# A helical minibinder against a Ferrimonas DUF413 protein

This site on the DUF413 domain-containing protein from Ferrimonas posed a mixed chemical problem. Phenylalanines and aliphatic side chains lay among asparagines and charged residues, so a binder had to cover nonpolar surface without stranding the polar groups beside it.

Target sequence: MSDVDFRFGSRIFVDNKRYARGFNRSGDFTIGESNLLTNFGDTMLKLATGQIDPLSDTERRFQEVCQARADAETPLERVWLKYQKLAHGKPRFYTLHDASSVSFDLDTPIDDD

Starting binder: QKVTEKDLIDMARDYKEYFKLLLKAAEKKYGVDFDFSEKDYEEFFEIMKKNEPEIYKSLLSMAEDYLEEKEEKEKKKQQ

Here is the predicted structure of the unmutated complex.
Amino acid sequence: MSDVDFRFGSRIFVDNKRYARGFNRSGDFTIGESNLLTNFGDTMLKLATGQIDPLSDTERRFQEVCQARADAETPLERVWLKYQKLAHGKPRFYTLHDASSVSFDLDTPIDDD
Amino acid sequence: QKVTEKDLIDMARDYKEYFKLLLKAAEKKYGVDFDFSEKDYEEFFEIMKKNEPEIYKSLLSMAEDYLEEKEEKEKKKQQ
Repeated sequence: MSDVDFRFGSRIFVDNKRYARGFNRSGDFTIGESNLLTNFGDTMLKLATGQIDPLSDTERRFQEVCQARADAETPLERVWLKYQKLAHGKPRFYTLHDASSVSFDLDTPIDDD
Repeated sequence: QKVTEKDLIDMARDYKEYFKLLLKAAEKKYGVDFDFSEKDYEEFFEIMKKNEPEIYKSLLSMAEDYLEEKEEKEKKKQQ
């Protein structure tokens, strides 16, 4: 029996709002990491949000890592947490409906020129 | 500038740890048994081309980036 059993996503995983050119062209992810996110990310999201039940020890452990019950050890677990940190590191401010913060973020790139 | 099957296999070998996960998932879904030989990579890509066209298109796109990386290394080597 192989030591890894994690299902393909039912669709490729994309994040058009944060990674419009794809993960591999962002500078944040290697080709290998981008492969994992693109091809497994739909399953990762569904496991992390409880939309599907795990079918293997690999998927069950992935869920535990998403729930902070275990440390990330596998490439699947590490890349998903890396993506969450880089893509959603600030979602609390954006969900508080603070339009001033959004406007301030837009001014930062102009000032840095 | 078309990506070939050889290019896909070369990429899969260079990124073996990540492609191992894809081959394992295909084994489970399509009832095949891979041992990571060159013939098994060929079979894997044929299965994905036929049955997982969106994943296959993403693999072709990644192979384009892989070839660009490979060309950059070749240029630096000749310098």

All structures and effects on binding described here were computed by a predictive model, not measured.

In the starting design, binder helix 2 lay against target Phe8, Leu36 and Phe40, while helix 4 ran from target Phe8 and Asn39 toward Asn24, Arg25 and Ile31. Each step introduced mutations into the baseline, meaning the best binder up to that point.

## Target Phe8 and the polar rim

Step 1, Met48Leu in helix 3, left predicted binding about the same. Both side chains rested against target Phe8, suggesting that either hydrophobic shape could supply this contact. The baseline kept methionine.

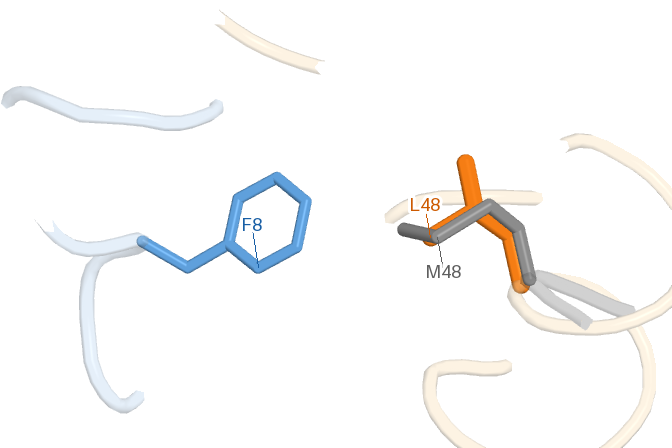
Met48Leu beside target Phe8, with the old side chain in gray, the new one in orange and target residues in blue. Dashes in these pictures mark polar contacts in a single prediction; only those that persist from model to model count as bonds in the text.

Step 2, Met48Ile+Asp65Ser, came out level in the prediction and was not retained. Isoleucine also reached target Phe8. On helix 4, Ser65 preserved a hydrogen bond to target Asn24 and replaced the salt bridge to target Arg25 with a hydrogen bond, perhaps an even trade.

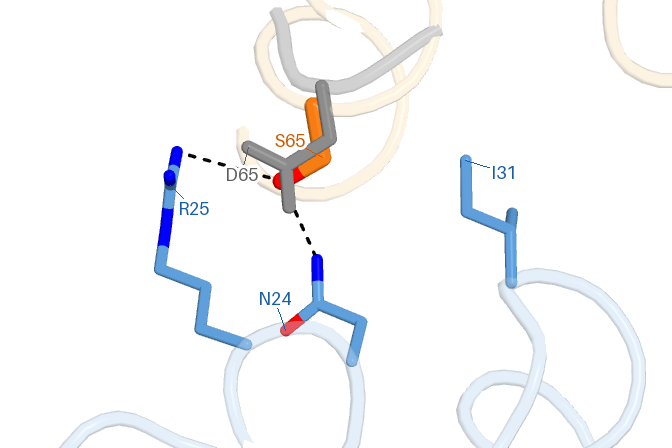
Asp65Ser with target Asn24, Arg25 and Ile31.

Step 3, Tyr18Asp+Asp65Ser, was predicted to bind better and became the baseline. On helix 2, Asp18 kept tyrosine's contacts with target Gly32 and Leu36 but not Glu33. Ser65 hydrogen-bonded to target Asn24 and Arg25 and touched Ile31. Elsewhere, binder Leu21 reached target Pro75, binder Met62 met target Asn24, and binder Lys24 formed a salt bridge with target Asp3, while binder Leu22 left target Asn35 and Asn39.

Removing the bulky ring may have let the helix settle differently. Step 2 pointed toward position 18 as the cause, but Tyr18Asp was never tested alone.

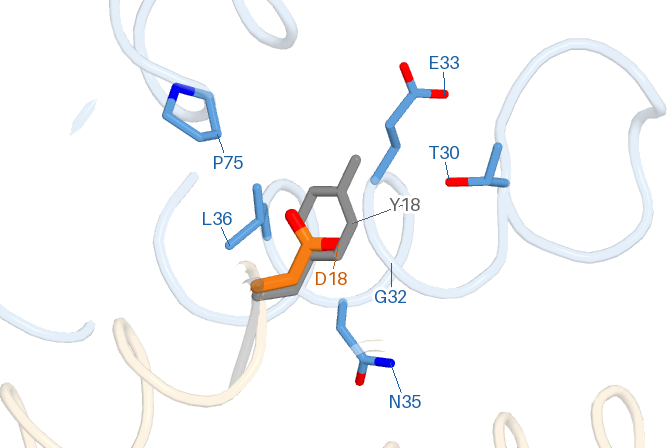
Tyr18Asp near target Gly32, Glu33, Leu36 and Pro75.

## Helix 2 and the loop before it

With Leu22Phe+Leu59Ala in step 4, predicted binding was far weaker. Binder Leu22 had touched target Phe8 and Phe40, and phenylalanine added Asn35, Leu36 and Asn39. Position 59 on helix 4 only grazed the target before and after, and binder Lys24 lost its salt bridge. The wider contacts did not explain the decline, although shortening Leu59 might have removed support within the binder.

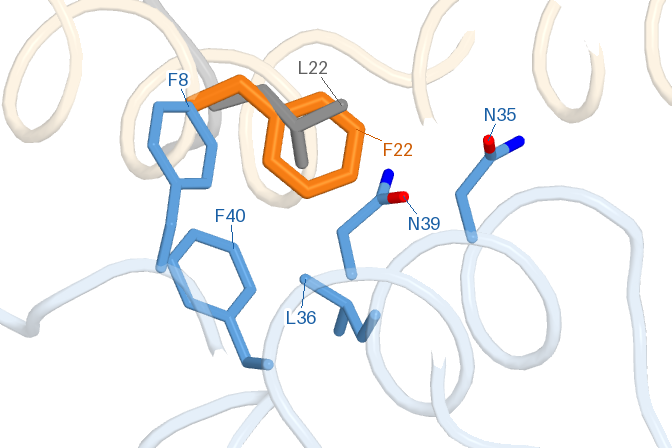
Leu22Phe among target Phe8, Asn35, Leu36, Asn39 and Phe40.

Step 5, Tyr15Phe+Glu64Asp, came out behind in the prediction. The loop's ring still covered target Ile31 and Gly32, and the shorter acid on helix 4 still paired with target Arg25. Helix 2, however, lost contacts with target Asp3, Val4 and Asp5 while gaining one with Asn35. Either mutation could have shifted how the binder sat.

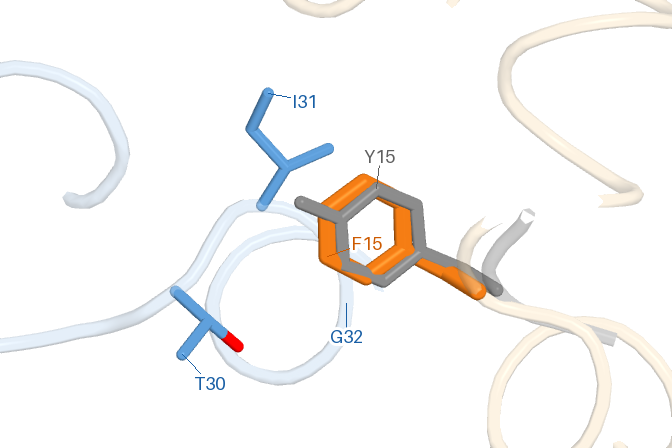
Tyr15Phe beside target Thr30, Ile31 and Gly32.

Ala25Ile+Ser65Asn, in step 6, made the design much less likely to bind, by the model. Binder Ile25 touched target Phe8 and Phe40 as alanine had, but Leu21, a turn away on helix 2, lost target Leu36 and Phe40. The branched side chain may have wedged the helix outward. Binder Asn65 also lost serine's hydrogen bonds, merely resting on target Arg25, so the cause remained uncertain.

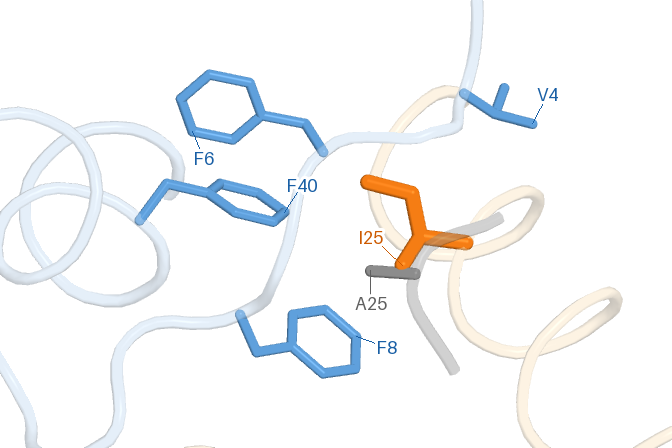
Ala25Ile with target Val4, Phe6, Phe8 and Phe40.

Step 7, Ala25Arg+Glu68Met, was predicted to bind far worse, and the model could not place the binder reliably. A long, charged side chain replaced the methyl facing target Phe8 and Phe40, and helix 4 lost an acid that had paired with target Arg25. Either change was a plausible cause.

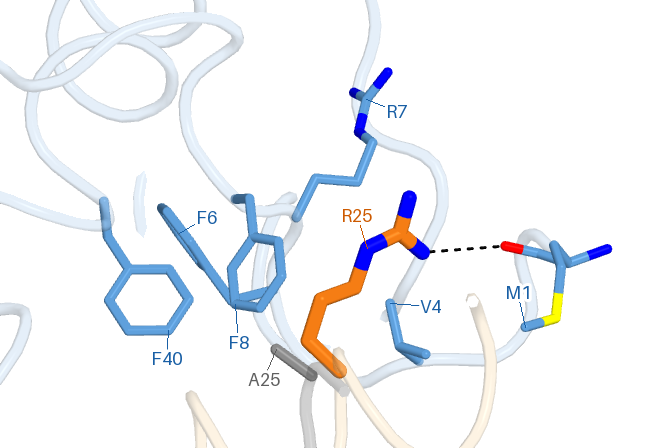
Binder Ala25Arg near target Val4, Phe6, Arg7, Phe8 and Phe40.

In step 8, Tyr15Asn alone was predicted to bind more weakly. Asparagine stayed against target Gly32 but no longer reached Ile31, and binder Lys24 lost its salt bridge. A small amide probably covered the nonpolar isoleucine less well than a broad ring.

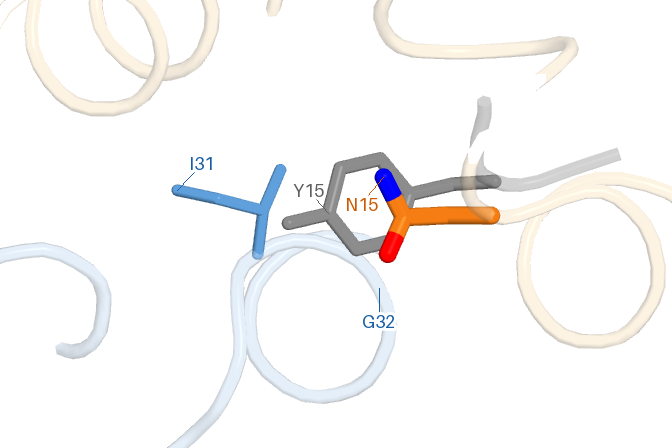
Tyr15Asn beside target Ile31 and Gly32.

Step 9, Leu22Phe+Lys28Arg, made little difference to predicted binding, so the step 3 baseline stood. Binder Phe22 added target Asn35 and Asn39, and Arg28 preserved lysine's salt bridge to target Asp5. Salt bridges from binder Lys24 and Glu64 disappeared, possibly offsetting any gain. Phenylalanine was thus tolerable in this pairing, which cast suspicion on Leu59Ala in step 4.

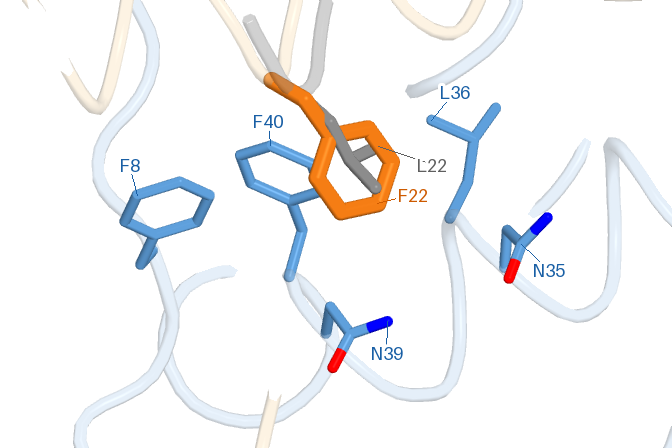
Leu22Phe with target Phe8, Asn35, Leu36, Asn39 and Phe40.

Step 10, Leu21Ile, was predicted to bind more tightly and was carried forward. Isoleucine touched the same hydrophobic patch as leucine: target Val4, Leu36, Phe40, Pro75 and Leu76. Meanwhile binder Leu22 lost target Phe8, and binder Lys24 lost target Asp3. The contacts alone did not explain the gain, but branching nearer the backbone may have fitted the patch better.

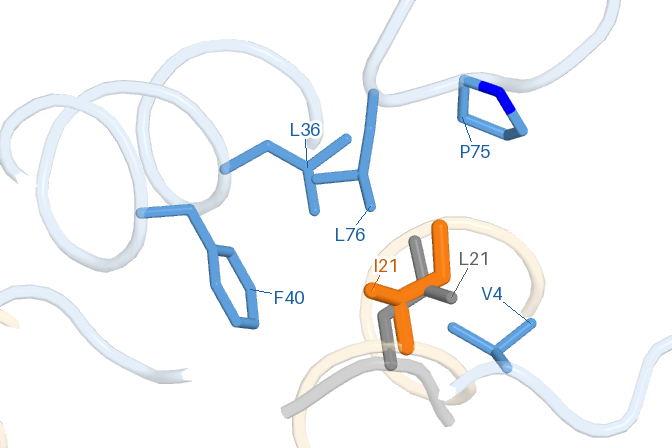
Leu21Ile among target Val4, Leu36, Phe40, Pro75 and Leu76.

## Helix 4 along the target's asparagines

In step 11, Lys28Asn+Ile55Thr+Ser65Tyr fell behind the new baseline in the prediction. Binder Asn28 only brushed target Asp5, and Thr55 gave up isoleucine's packing against target Phe8 and Asn39. Binder Tyr65 lay against target Asn24, Arg25 and Ile31 and hydrogen-bonded to the Asn24 backbone, but lost the hydrogen bond to Arg25. Its added surface apparently did not make up for the losses.

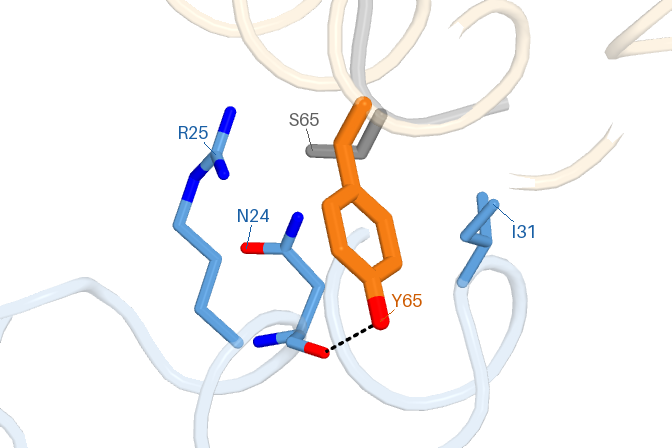
Ser65Tyr with target Asn24, Arg25 and Ile31.

Predicted binding was essentially unchanged by Met62Ala in step 12. Methionine had rested on target Asn24, Ser34 and Asn35, whereas alanine hardly reached the target. Nonpolar contact with this polar stretch seemed to be worth little, though the baseline kept Met62.

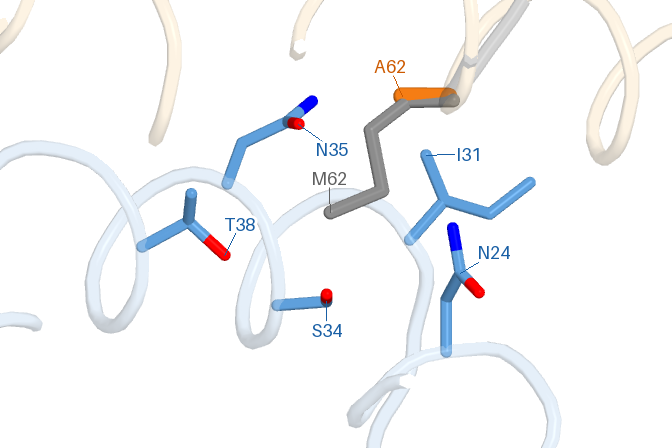
Met62Ala near target Asn24, Ile31, Ser34 and Asn35.

## The surfaces around target Phe8 and Ile31

Step 13, Ala25Phe, was far less likely to bind, by the model, which found no dependable bound arrangement. Alanine had sat against target Phe8 and Phe40. This mutation isolated binder position 25 and suggested that the space was too tight for a ring, even with aromatic neighbours.

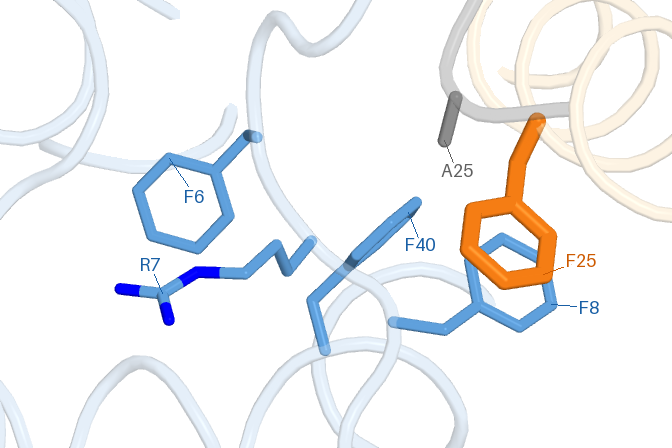
Ala25Phe with target Phe6, Arg7, Phe8 and Phe40.

Step 14, Met11Gln+Tyr15Leu, was predicted to bind worse. On helix 1, Gln11 traded methionine's contact with target Ile31 for a hydrogen bond to target Asn35. Binder Leu15 kept target Ile31 but lost Gly32, and binder Phe19 lost target Asn35. Thinner coverage of target Ile31 and Gly32 was a likely reason, although neither mutation was isolated.

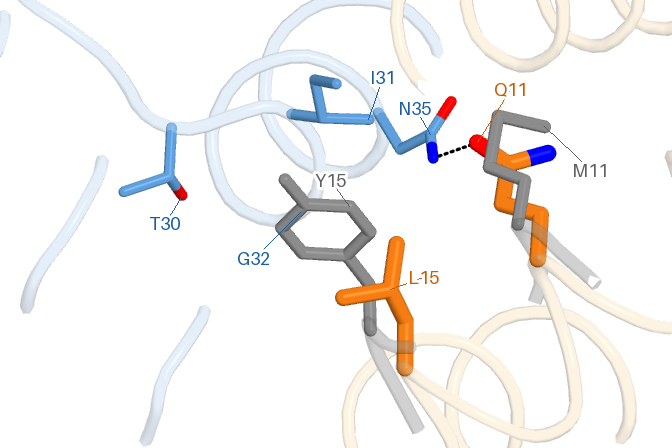
Tyr15Leu+Met11Gln around target Thr30, Ile31, Gly32 and Asn35.

With Glu54Tyr+Ile55Ser+Glu69Trp in step 15, predicted binding was much weaker and the binder's placement became uncertain. Along helix 4, Glu54 had skimmed target Ile12, Ile55 had met target Phe8 and Asn39, and Glu69 had touched target Ile31. A small polar residue at 55 echoed step 11, but either new ring could also have interfered.

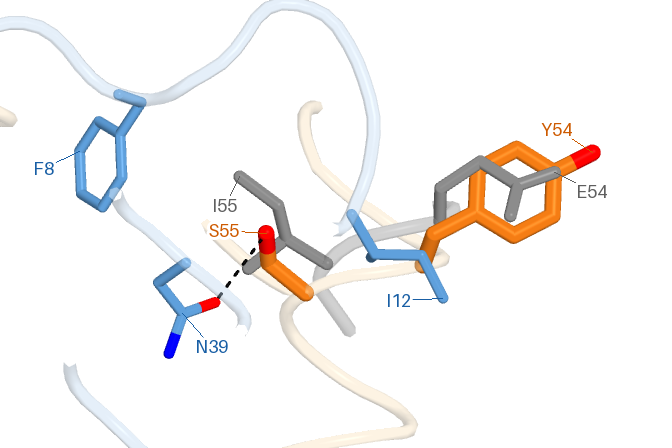
Ile55Ser+Glu54Tyr near target Phe8, Ile12 and Asn39.

Step 16, Leu22Lys+Ala25Trp+Lys28Tyr, came out far behind in the prediction, and the binder shifted on the target. Its Lys22 left target Phe40 to hydrogen-bond with Asn35, Thr38 and Asn39. Its Trp25 moved from target Phe8 and Phe40 to Ser10, Arg11 and Ile12, while its Tyr28 lost target Asp5 and found no stable partner. Added charge and bulk probably drove helix 2 out of its original seat.

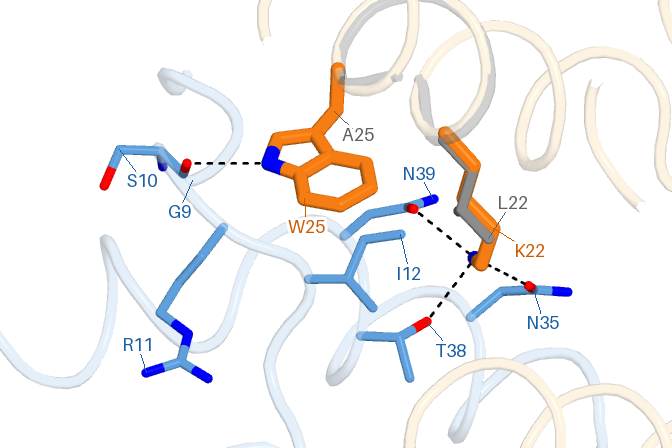
Leu22Lys+Ala25Trp with target Ser10, Arg11, Ile12, Asn35, Thr38 and Asn39, the old binder overlaid on the new pose.

After Glu42Lys+Ile55Met+Glu69Gln in step 17, predicted binding was stronger, and all three mutations entered the baseline. Binder Met55 kept target Phe8 and Asn39 and added Gly9, Gln69 stayed on target Ile31, and position 42 on helix 3 had no lasting contact in either form. Methionine's reach may have helped, as may reduced negative charge against an acidic target, but these effects were not separated.

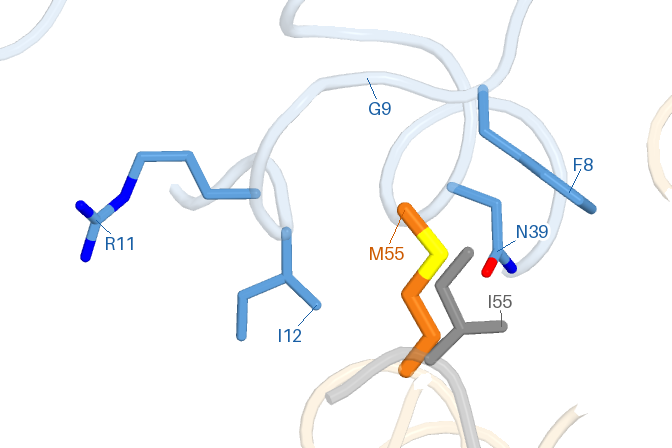
Ile55Met with target Phe8, Gly9, Arg11, Ile12 and Asn39.

Step 18 tried Met62Ala on this baseline, and the prediction was again about level. Packing against target Asn24, Ser34 and Asn35 was lost at no evident cost, supporting the reading of step 12. Methionine stayed.

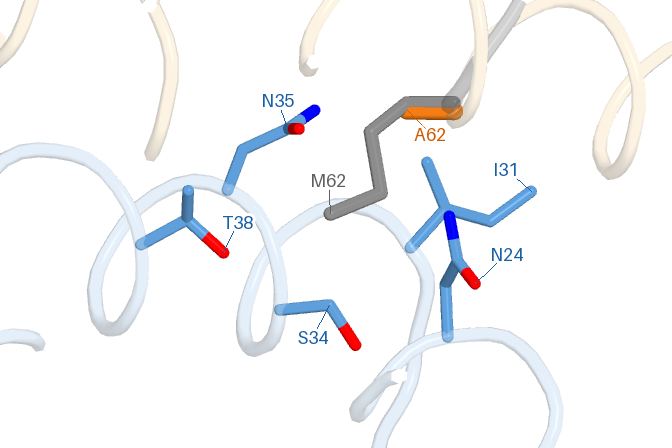
Met62Ala beside target Asn24, Ile31, Ser34 and Asn35.

## The whole interface

The best design came from step 17. It carried Tyr18Asp+Leu21Ile+Glu42Lys+Ile55Met+Asp65Ser+Glu69Gln and was predicted to bind far better than the start, with a confidently modelled interface.

Final binder: QKVTEKDLIDMARDYKEDFKILLKAAEKKYGVDFDFSEKDYKEFFEIMKKNEPEMYKSLLSMAESYLEQKEEKEKKKQQ

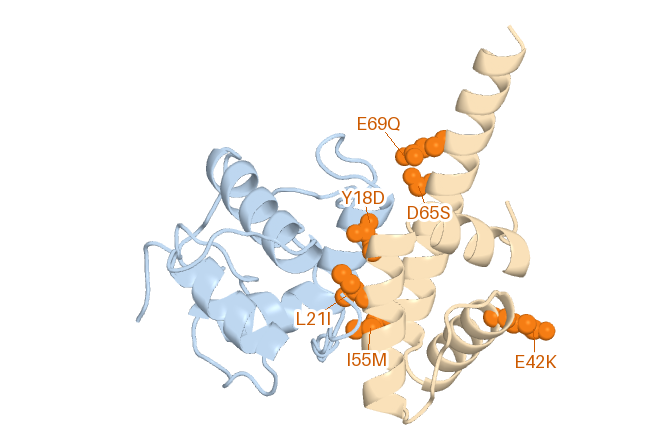
The final complex, with the target in pale blue, the binder in pale orange and side chains that differ from the start as orange spheres.

The predictions favored a closely fitted hydrophobic face on binder helix 2, with isoleucine at 21 against the patch around target Leu36 and alanine at 25 against target Phe8 and Phe40. They also favored tyrosine at 15 over target Ile31 and Gly32, and a hydrophobic residue at 55 beside target Phe8. Binder Asp18, Lys42, Met55, Ser65 and Gln69 were favored only in combinations. There was more latitude at 48, which accepted leucine or isoleucine, and at 62, which accepted alanine.

The clearest thing to avoid was bulk at binder position 25, since every design that enlarged it was predicted to bind far worse. Every design that replaced Tyr15 also fell behind in the prediction. On weaker evidence, drawn from combined mutations, the model favored keeping 22 nonpolar, retaining Leu59, avoiding small polar residues at 55, and preserving a basic residue at 28 near target Asp5 and an acid at 68 opposite target Arg25.